A tryptophan stands out from a helix of the target, a YgjP-like metallopeptidase domain-containing protein from the PVC group. Small alanines lie along the same helical face, and a strand runs alongside.

Target: MDSLEPQVGVGHRDGDVVYFLGRACRLSVTHSVWKRVRLEADVLHVSLAHDTDSQRVRRLVDEWFVRQAREALPHCFAEAVARHGWRLRHARVPLVLRAPGQPCGLRLTVRPMRSRWGSCSMDGHVTLSAELVRLPQRLVEYVAVHELCHLVHHNHSAAFYFQVATCLPDWRQRRAELRAVAHSQARDKT

Starting minibinder: MREAIERALRELPPELARLLRRAMERPPVEGRTPDGSPVAIFYTRDEGVWYFFIFSKGENFIVIA

This is the structural model for those sequences.
């Protein structure tokens, strides 16, 4: 799994561009008694009661993205499971629970992560970086598939990548696109 | 599909059946296997963790979380 290590964030100002599922959204920052973040069409409206300090704006926007990630990424993950999960019936963690009283082995947590896009524990718990919600859905799907394949293969062996290719024949292109986003963001966040 | 879901509700431990019932308050995510069999995924959040219940006609891929 390719990692992204975002730098400590540069503040946000009126007119800055951020991305939601790969779509460009322009920030519209206003001074108001109400602290609010709302996406309307391609404009992300941000209002706050204090001076529009760029770091406070960044914090509000980042928090809004985490909330969006917790809504959108489980859905994207479910879509990846719907399209590809049948290929994982030999997974080390059962995709069908057989023991009474035990939670099933496929679980997901979405949280802010800086060093990687996702992870998969030995017992089948997938974690996805909330930062994925900024990326196009085709790249989110690649990360989801990558972590799902770890349910079958623990390391990045030839067998692992063969399984990834079975799910997504164009995986190399998607990985290249993901790496390009990571490098661009790191350079832009100096 | 419906039969597999009804069986899951009867046979799951009560806590998991409750989560499945809650997950069913929203429409499932739908898909198909390569042979055209329908796949339905219900999911819900409990204490910060998302659980996925996967149903497919013709396959025994029922992931009961």
């Amino acid at each position: 799994m390719d990692s992204l290590e975002p730098q400590v964030g540069v503040g946000h100002r009126d007119g800055d561009v951020v991305y939601f599922l790969g779509r460009a959204c322009r920030l519209s920052v206003t001074h108001s008694v109400w602290k609010r973040v709302r996406l309307e069409a391609d404009v992300l409206h941000v209002s706050l009661a204090h001076d529009t300090d760029s770091q406070r704006v960044r914090r509000l926007v980042d928090e809004w993205f985490v909330r969006q990630a917790r809504e959108a990424l489980p859905h994207c993950f479910a879509e990846a499971v719907a399209r590809h999960g049948w290929r994982l019936r030999h997974a080390r963690v059962p995709l069908v629970l057989r023991a009474p009283g035990q939670p099933c082995g496929l679980r997901l947590t979405v949280r802010p992560m800086r060093s990687r896009w996702g992870s998969c524990s030995m017992d089948g718990h997938v974690t996805l970086s909330a930062e994925l919600v900024r990326l196009p859905q085709r790249l989110v799907e690649y990360v989801a598939v990558h972590e799902l394949c770890h349910l079958v293969h623990h390391n990045h062996s030839a067998a692992f990548y063969f399984q990834v290719a079975t799910c997504l024949p164009d995986w190399r292109q998607r990985r290249a696109e993901l790496r390009a986003v990571a490098h661009s963001q790191a350079r832009d966040k100096t | 599909m419906r039969e597999a879901i009804e069986r899951a509700l009867r046979e799951l431990p009560p806590e998991l059946a409750r989560l499945l019932r809650r997950a069913m308050e929203r429409p499932p995510v739908e898909g198909r296997t390569p042979d055209g069999s329908p796949v339905a995924i219900f999911y819900t959040r409990d204490e910060g963790v998302w659980y996925f219940f996967i149903f497919s006609k013709g396959e025994n891929f029922i992931v009961i979380a």

The binder lays a three-stranded sheet over this site. Its T33, P34 and F61 meet the target's W86, its I41 covers A78, V81 and A82, and its W50 forms a backbone hydrogen bond with L108. Positions above 65 always belong to the target. All structures and binding outcomes here are computed, not measured.

## Round 1: N60P/I64N

N60P/I64N on the target: a probable large improvement, and our first lead. Loop position 60 has no steady contact before or after, while 64 trades a graze of L95, V96 and L97 for one of D123. The binder's V49 gains H125. Proline may stiffen the loop, but the contacts hardly explain so large a gain.

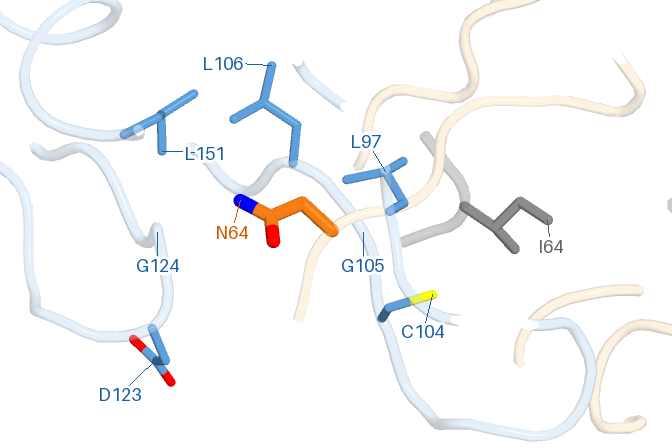
I64N near L97 and D123, old binder overlaid on the new pose, with the old side chain gray, the new orange and target residues blue. Only one of the repeated predictions is pictured each time, with dashes for its possible hydrogen bonds; the text counts only contacts that most of the models share.

## Round 2: I41M/V49L/W50Y

With I41M/V49L/W50Y, the binder's predicted hold loosens sharply. The original strand residues touch both the helix and the target's strand, and the variant has no reliable pose. We cannot tell which mutation is responsible.

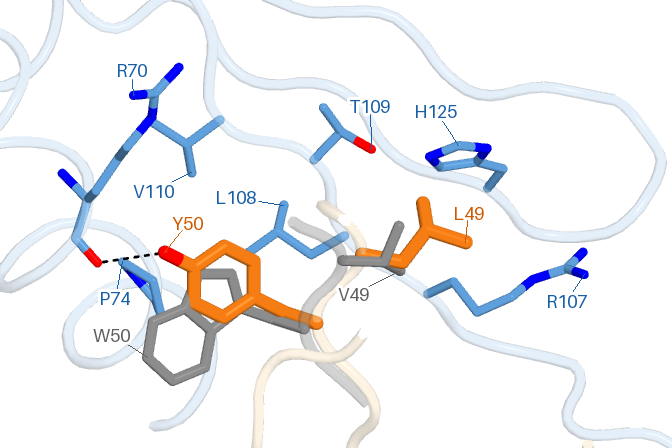
W50Y and V49L with P74, R107, L108 and H125.

## Round 3: V49K/V63I

The V49K/V63I variant is predicted to associate far less readily than the current lead. I63 gains packing on L95, but K49 replaces valine's packing on R107 and H125 with a positive charge near R107. Repulsion is a plausible cause.

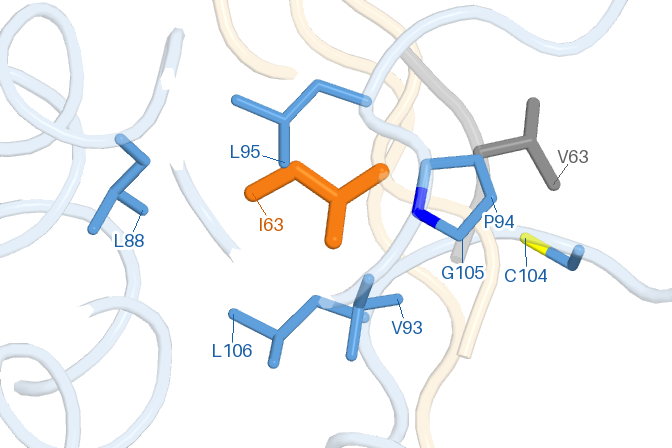
V63I beside L95, G105 and L106.

## Round 4: V29M/F61W

The modelled grip of V29M/F61W loosens. M29, on the first strand, adds H75 and A82 to its contacts, and W61 reaches G85, W86 and L88 where F61 has no steady partner in the lead. Yet the pose shifts, and I41 loses its packing on A78, Y43 on H75. The added bulk may displace the sheet.

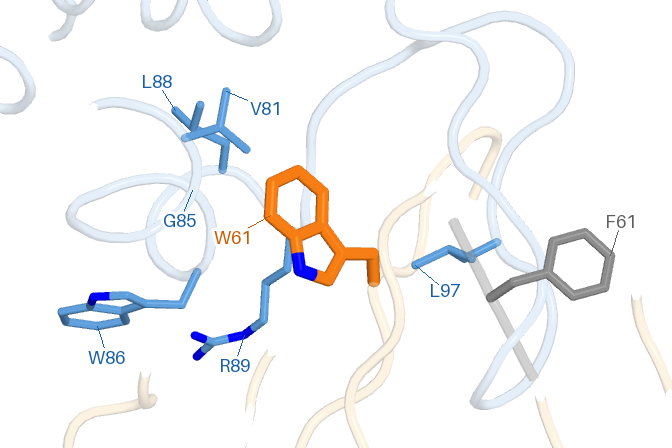
F61W near G85, W86 and L88, with the old binder overlaid.

## Round 5: E59D/A65L

E59D/A65L on the target: probably a wash, so the lead stays. Neither acid at loop position 59 finds a steady partner, and the terminal residue merely brushes a different patch, around R89.

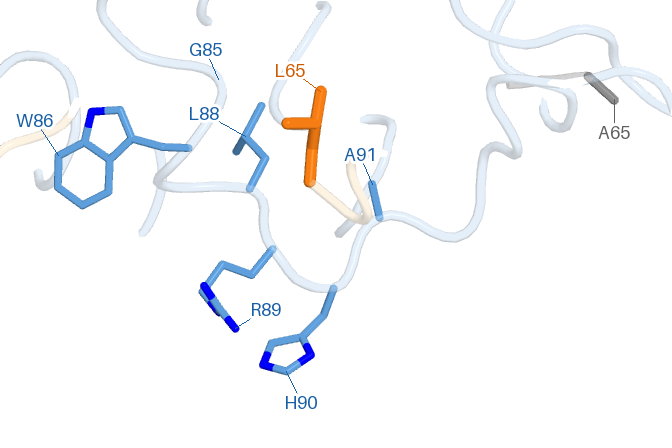
A65L near R89, H90 and A91, with the old binder overlaid.

## Round 6: E30R/E59R

With E30R/E59R, the predicted hold is essentially unchanged, although the pose shifts. Position 30 only skims A82 either way, and 59 stays out of steady contact. Both charge reversals are probably tolerated because they lie at the margins.

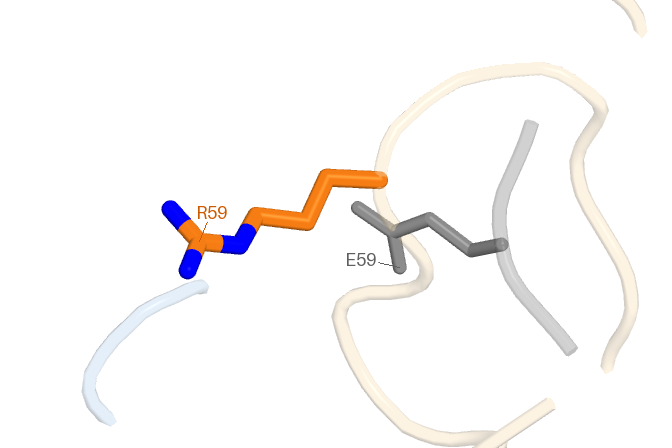
E59R, with the old binder overlaid and no target residue near enough to draw.

## Round 7: V49K/I54V/N64V

V49K/I54V/N64V is expected to associate far less readily than the current lead. V64 gains G105, but V54 slackens its contact with V81, and K49 gives up the packing on R107. Lysine at 49 now features in both this steep loss and that of round 3, making it a suspect.

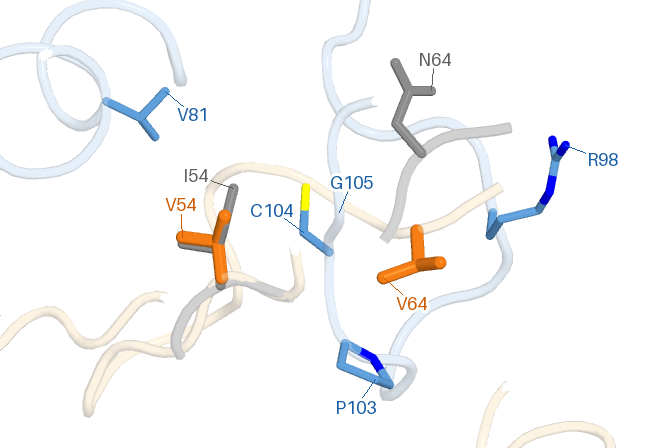
N64V and I54V with G105 and V81, old binder overlaid.

## Round 8: I41V/Y51W

The predicted grip of I41V/Y51W tightens, and it becomes the lead. Both strand positions keep their partners: A78, V81 and A82 for 41, R107 for 51. The binder's F61 also gains R89. Valine may fit the helix more closely, or the broader indole may cover the arginine better.

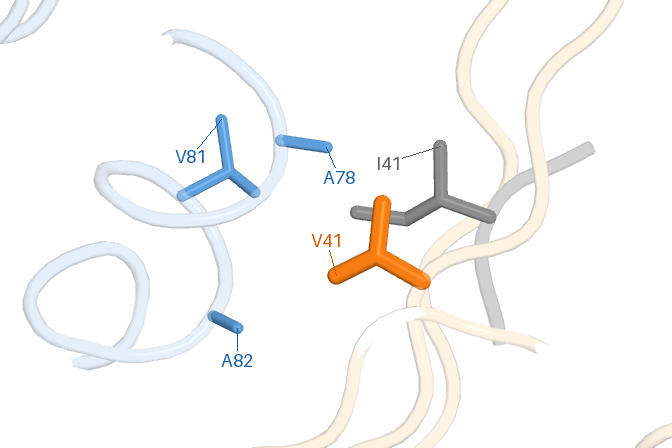
I41V against A78, V81 and A82.

## Round 9: V49E/I62L

V49E/I62L on the target: a probable impairment. E49 keeps H125 but loses R107, forming no salt bridge, and L62 loses a faint touch on L95. The binder's R45 also nears the like-charged R70, which may add to the cost.

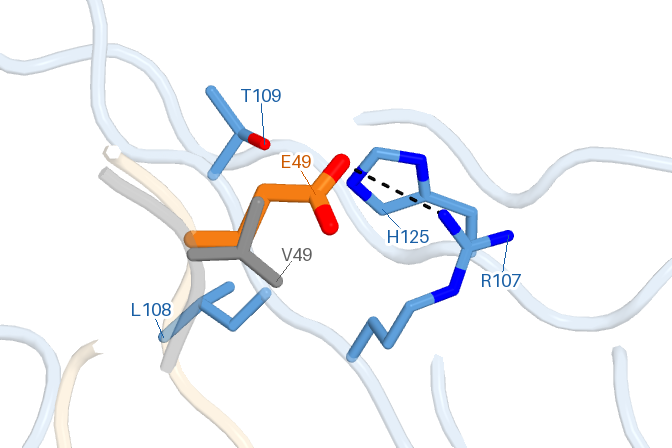
V49E beside R107 and H125.

## Round 10: I54G/V63L

With I54G/V63L, the computed hold tightens, and both mutations carry forward. Glycine gives up the third strand's contact with V81, while L63 turns a graze of L95 into real packing. Elsewhere, the binder's L16 gains L95, V39 gains A82 and W51 gains C104. Removing a side chain may let its neighbours settle closer.

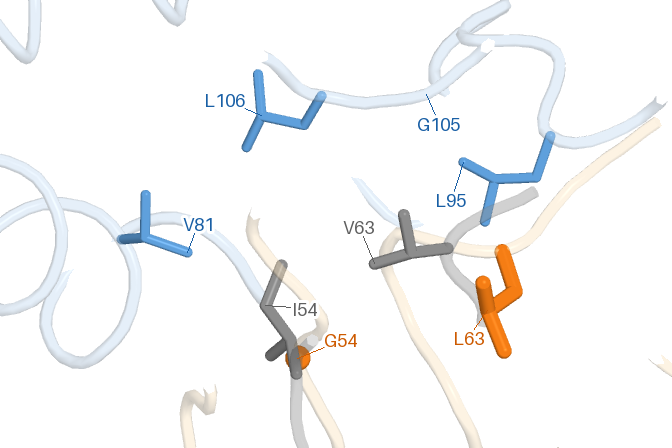
V63L and I54G with L95 and V81.

## Round 11: V49E/N64I

V49E/N64I is predicted to associate about as readily as the current lead, which stays. This time E49 does form a salt bridge with R107, while position 64 still only grazes the target. Packing of W50 on L108, W51 on P103 and L16 on L95 is lost, perhaps cancelling any benefit.

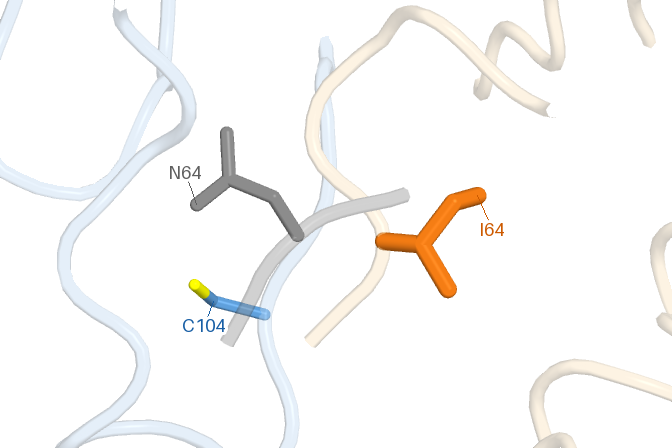
N64I near C104, with the old binder overlaid.

## Round 12: Y43V/W50L/N64I

The modelled grip of Y43V/W50L/N64I loosens greatly. Y43, on the second strand, packs on P74, H75 and A78 and hydrogen-bonds to H75, whereas valine just brushes A78. L50 keeps tryptophan's partners and backbone bond, and I64 packs on C104. Losing the tyrosine is the likeliest cause, though it is not isolated.

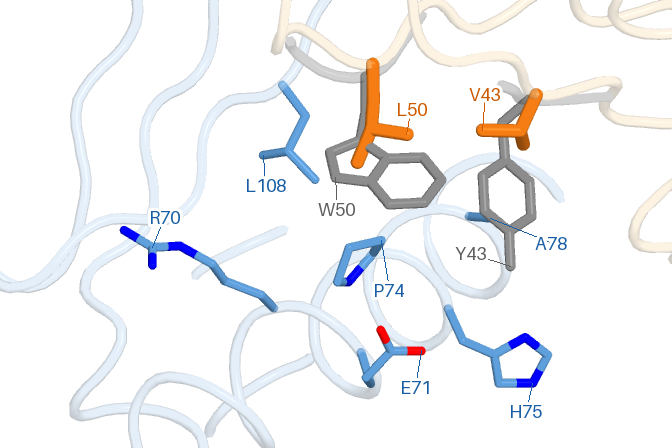
W50L and Y43V with P74, H75, A78 and L108.

## Round 13: V41S/G48N

V41S/G48N on the target: a probable severe impairment. S41 loses valine's hold on A78, V81 and A82, N48 loses glycine's light touch on L108 and T109, and the binder adopts a different pose. Serine seems too small and polar for this patch, though the loop may also need glycine's flexibility.

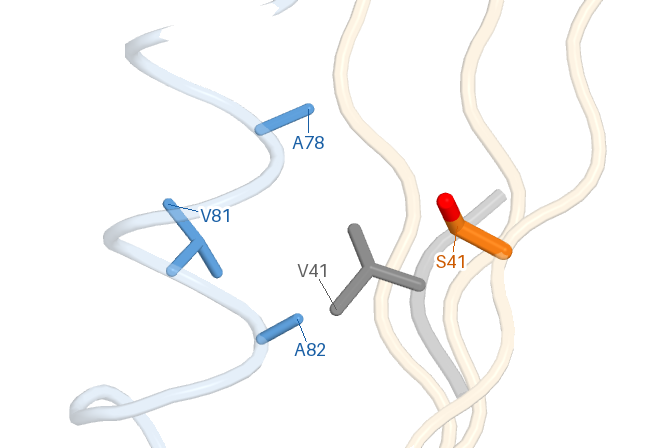
V41S with A78, V81 and A82.

## Round 14: V39W/Y43M/F61L

With V39W/Y43M/F61L, the predicted hold loosens markedly. W39 adds G85 and a hydrogen bond to the backbone of A82. However, M43 keeps tyrosine's packing without its bond to H75, and L61 only skims W86 and L95, where F61 packs on V81, G85 and W86. The new bond apparently cannot repay these losses.

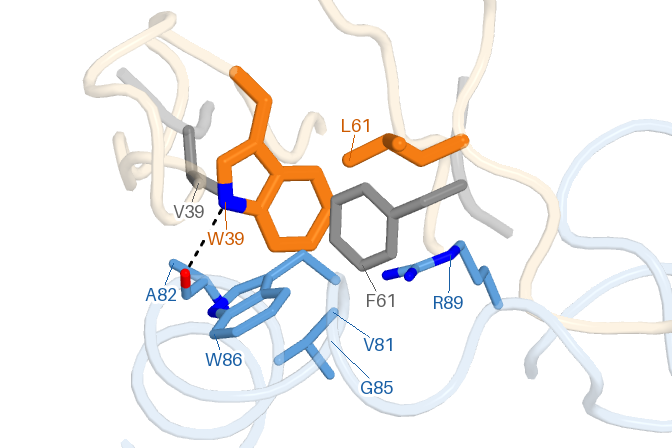
F61L and V39W with A82, G85 and W86.

## Round 15: G31A/I62L/A65L

G31A/I62L/A65L is predicted to associate more readily than the current lead and replaces it. Alanine's methyl turns a graze of A82 into packing on A82 and R83. L62 moves from L106 to G85, L88 and L151, while L65 only brushes R92. I62L makes no such contacts in round 9, so its value probably depends on the surrounding loop.

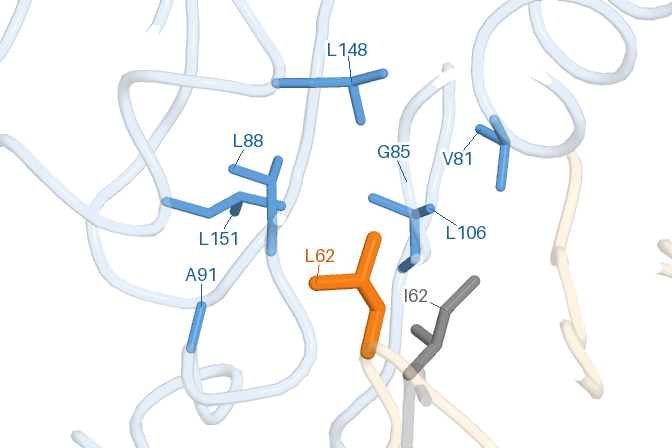
I62L with G85, L88, L106 and L151.

## Round 16: V39F/F52Y

The predicted grip of V39F/F52Y loosens. F39 adds V81 and G85 to valine's A82 and W86. Y52, on the third strand, gains a hydrogen bond to the backbone of P74 but loses R107. Meanwhile L62 leaves G85, L88 and L151 for L106, possibly crowded out by F39.

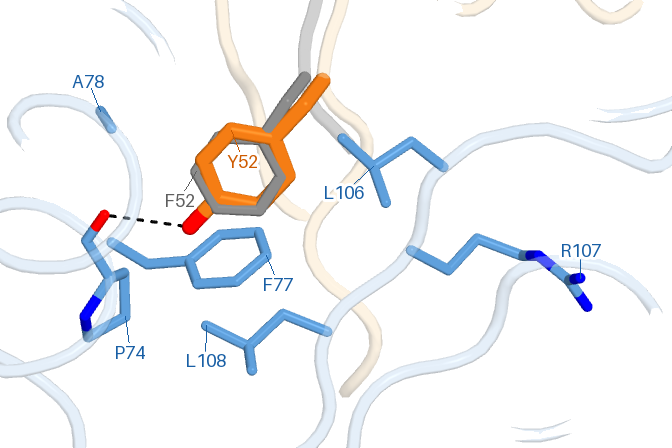
F52Y with P74, F77, A78 and L106.

## Round 17: T33F/F52V

T33F/F52V on the target: a probable impairment. F33 extends threonine's contact with W86 to G85 and R89, but V39 and F61 lose W86. V52 keeps F77 and L106, including the backbone bond, yet drops P74, A78, R107 and L108. Valine seems too short to span helix and strand.

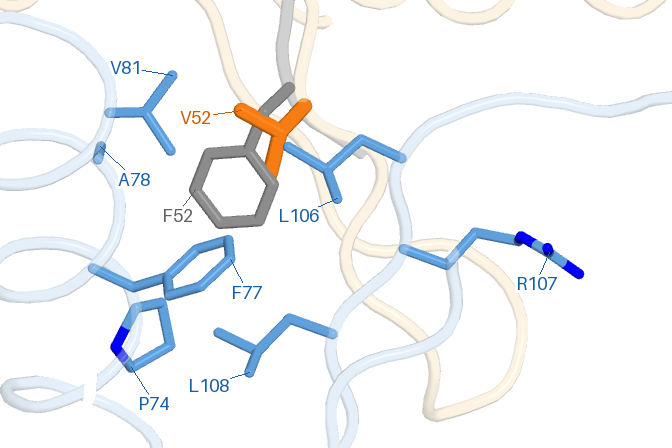
F52V with P74, F77, A78, L106 and L108.

## What the target wants

The best design comes from round 15 and is predicted to bind far better than the start. It carries G31A/I41V/Y51W/I54G/N60P/I62L/V63L/I64N/A65L.

Final sequence: MREAIERALRELPPELARLLRRAMERPPVEARTPDGSPVAVFYTRDEGVWWFFGFSKGEPFLLNL

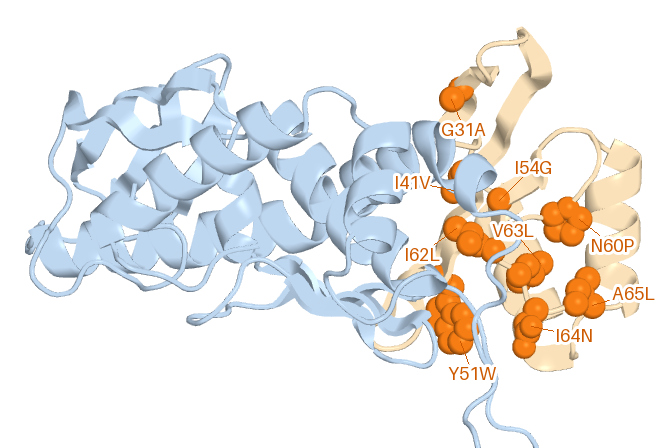
The final complex, target pale blue and binder pale orange, with side chains that differ from the start as orange spheres.

Since mutations are always tested together, single-position lessons are inferences. Against the helix around A78 and A82, the predictions favor compact nonpolar binder residues: V29, A31, V39 and V41. They favor aromatics nearby, with Y43 bonding to H75, F52 spanning helix and strand, W51 on R107 and F61 on W86. The backbones of W50 and F52 pair with the target's L108 and L106, and L62 reaches L88 and L151.

The predictions argue against lysine at 49, serine at 41, replacing the aromatics at 43, 52 and 61, and adding bulk at 29, 33 or 39, where new contacts come with losses elsewhere.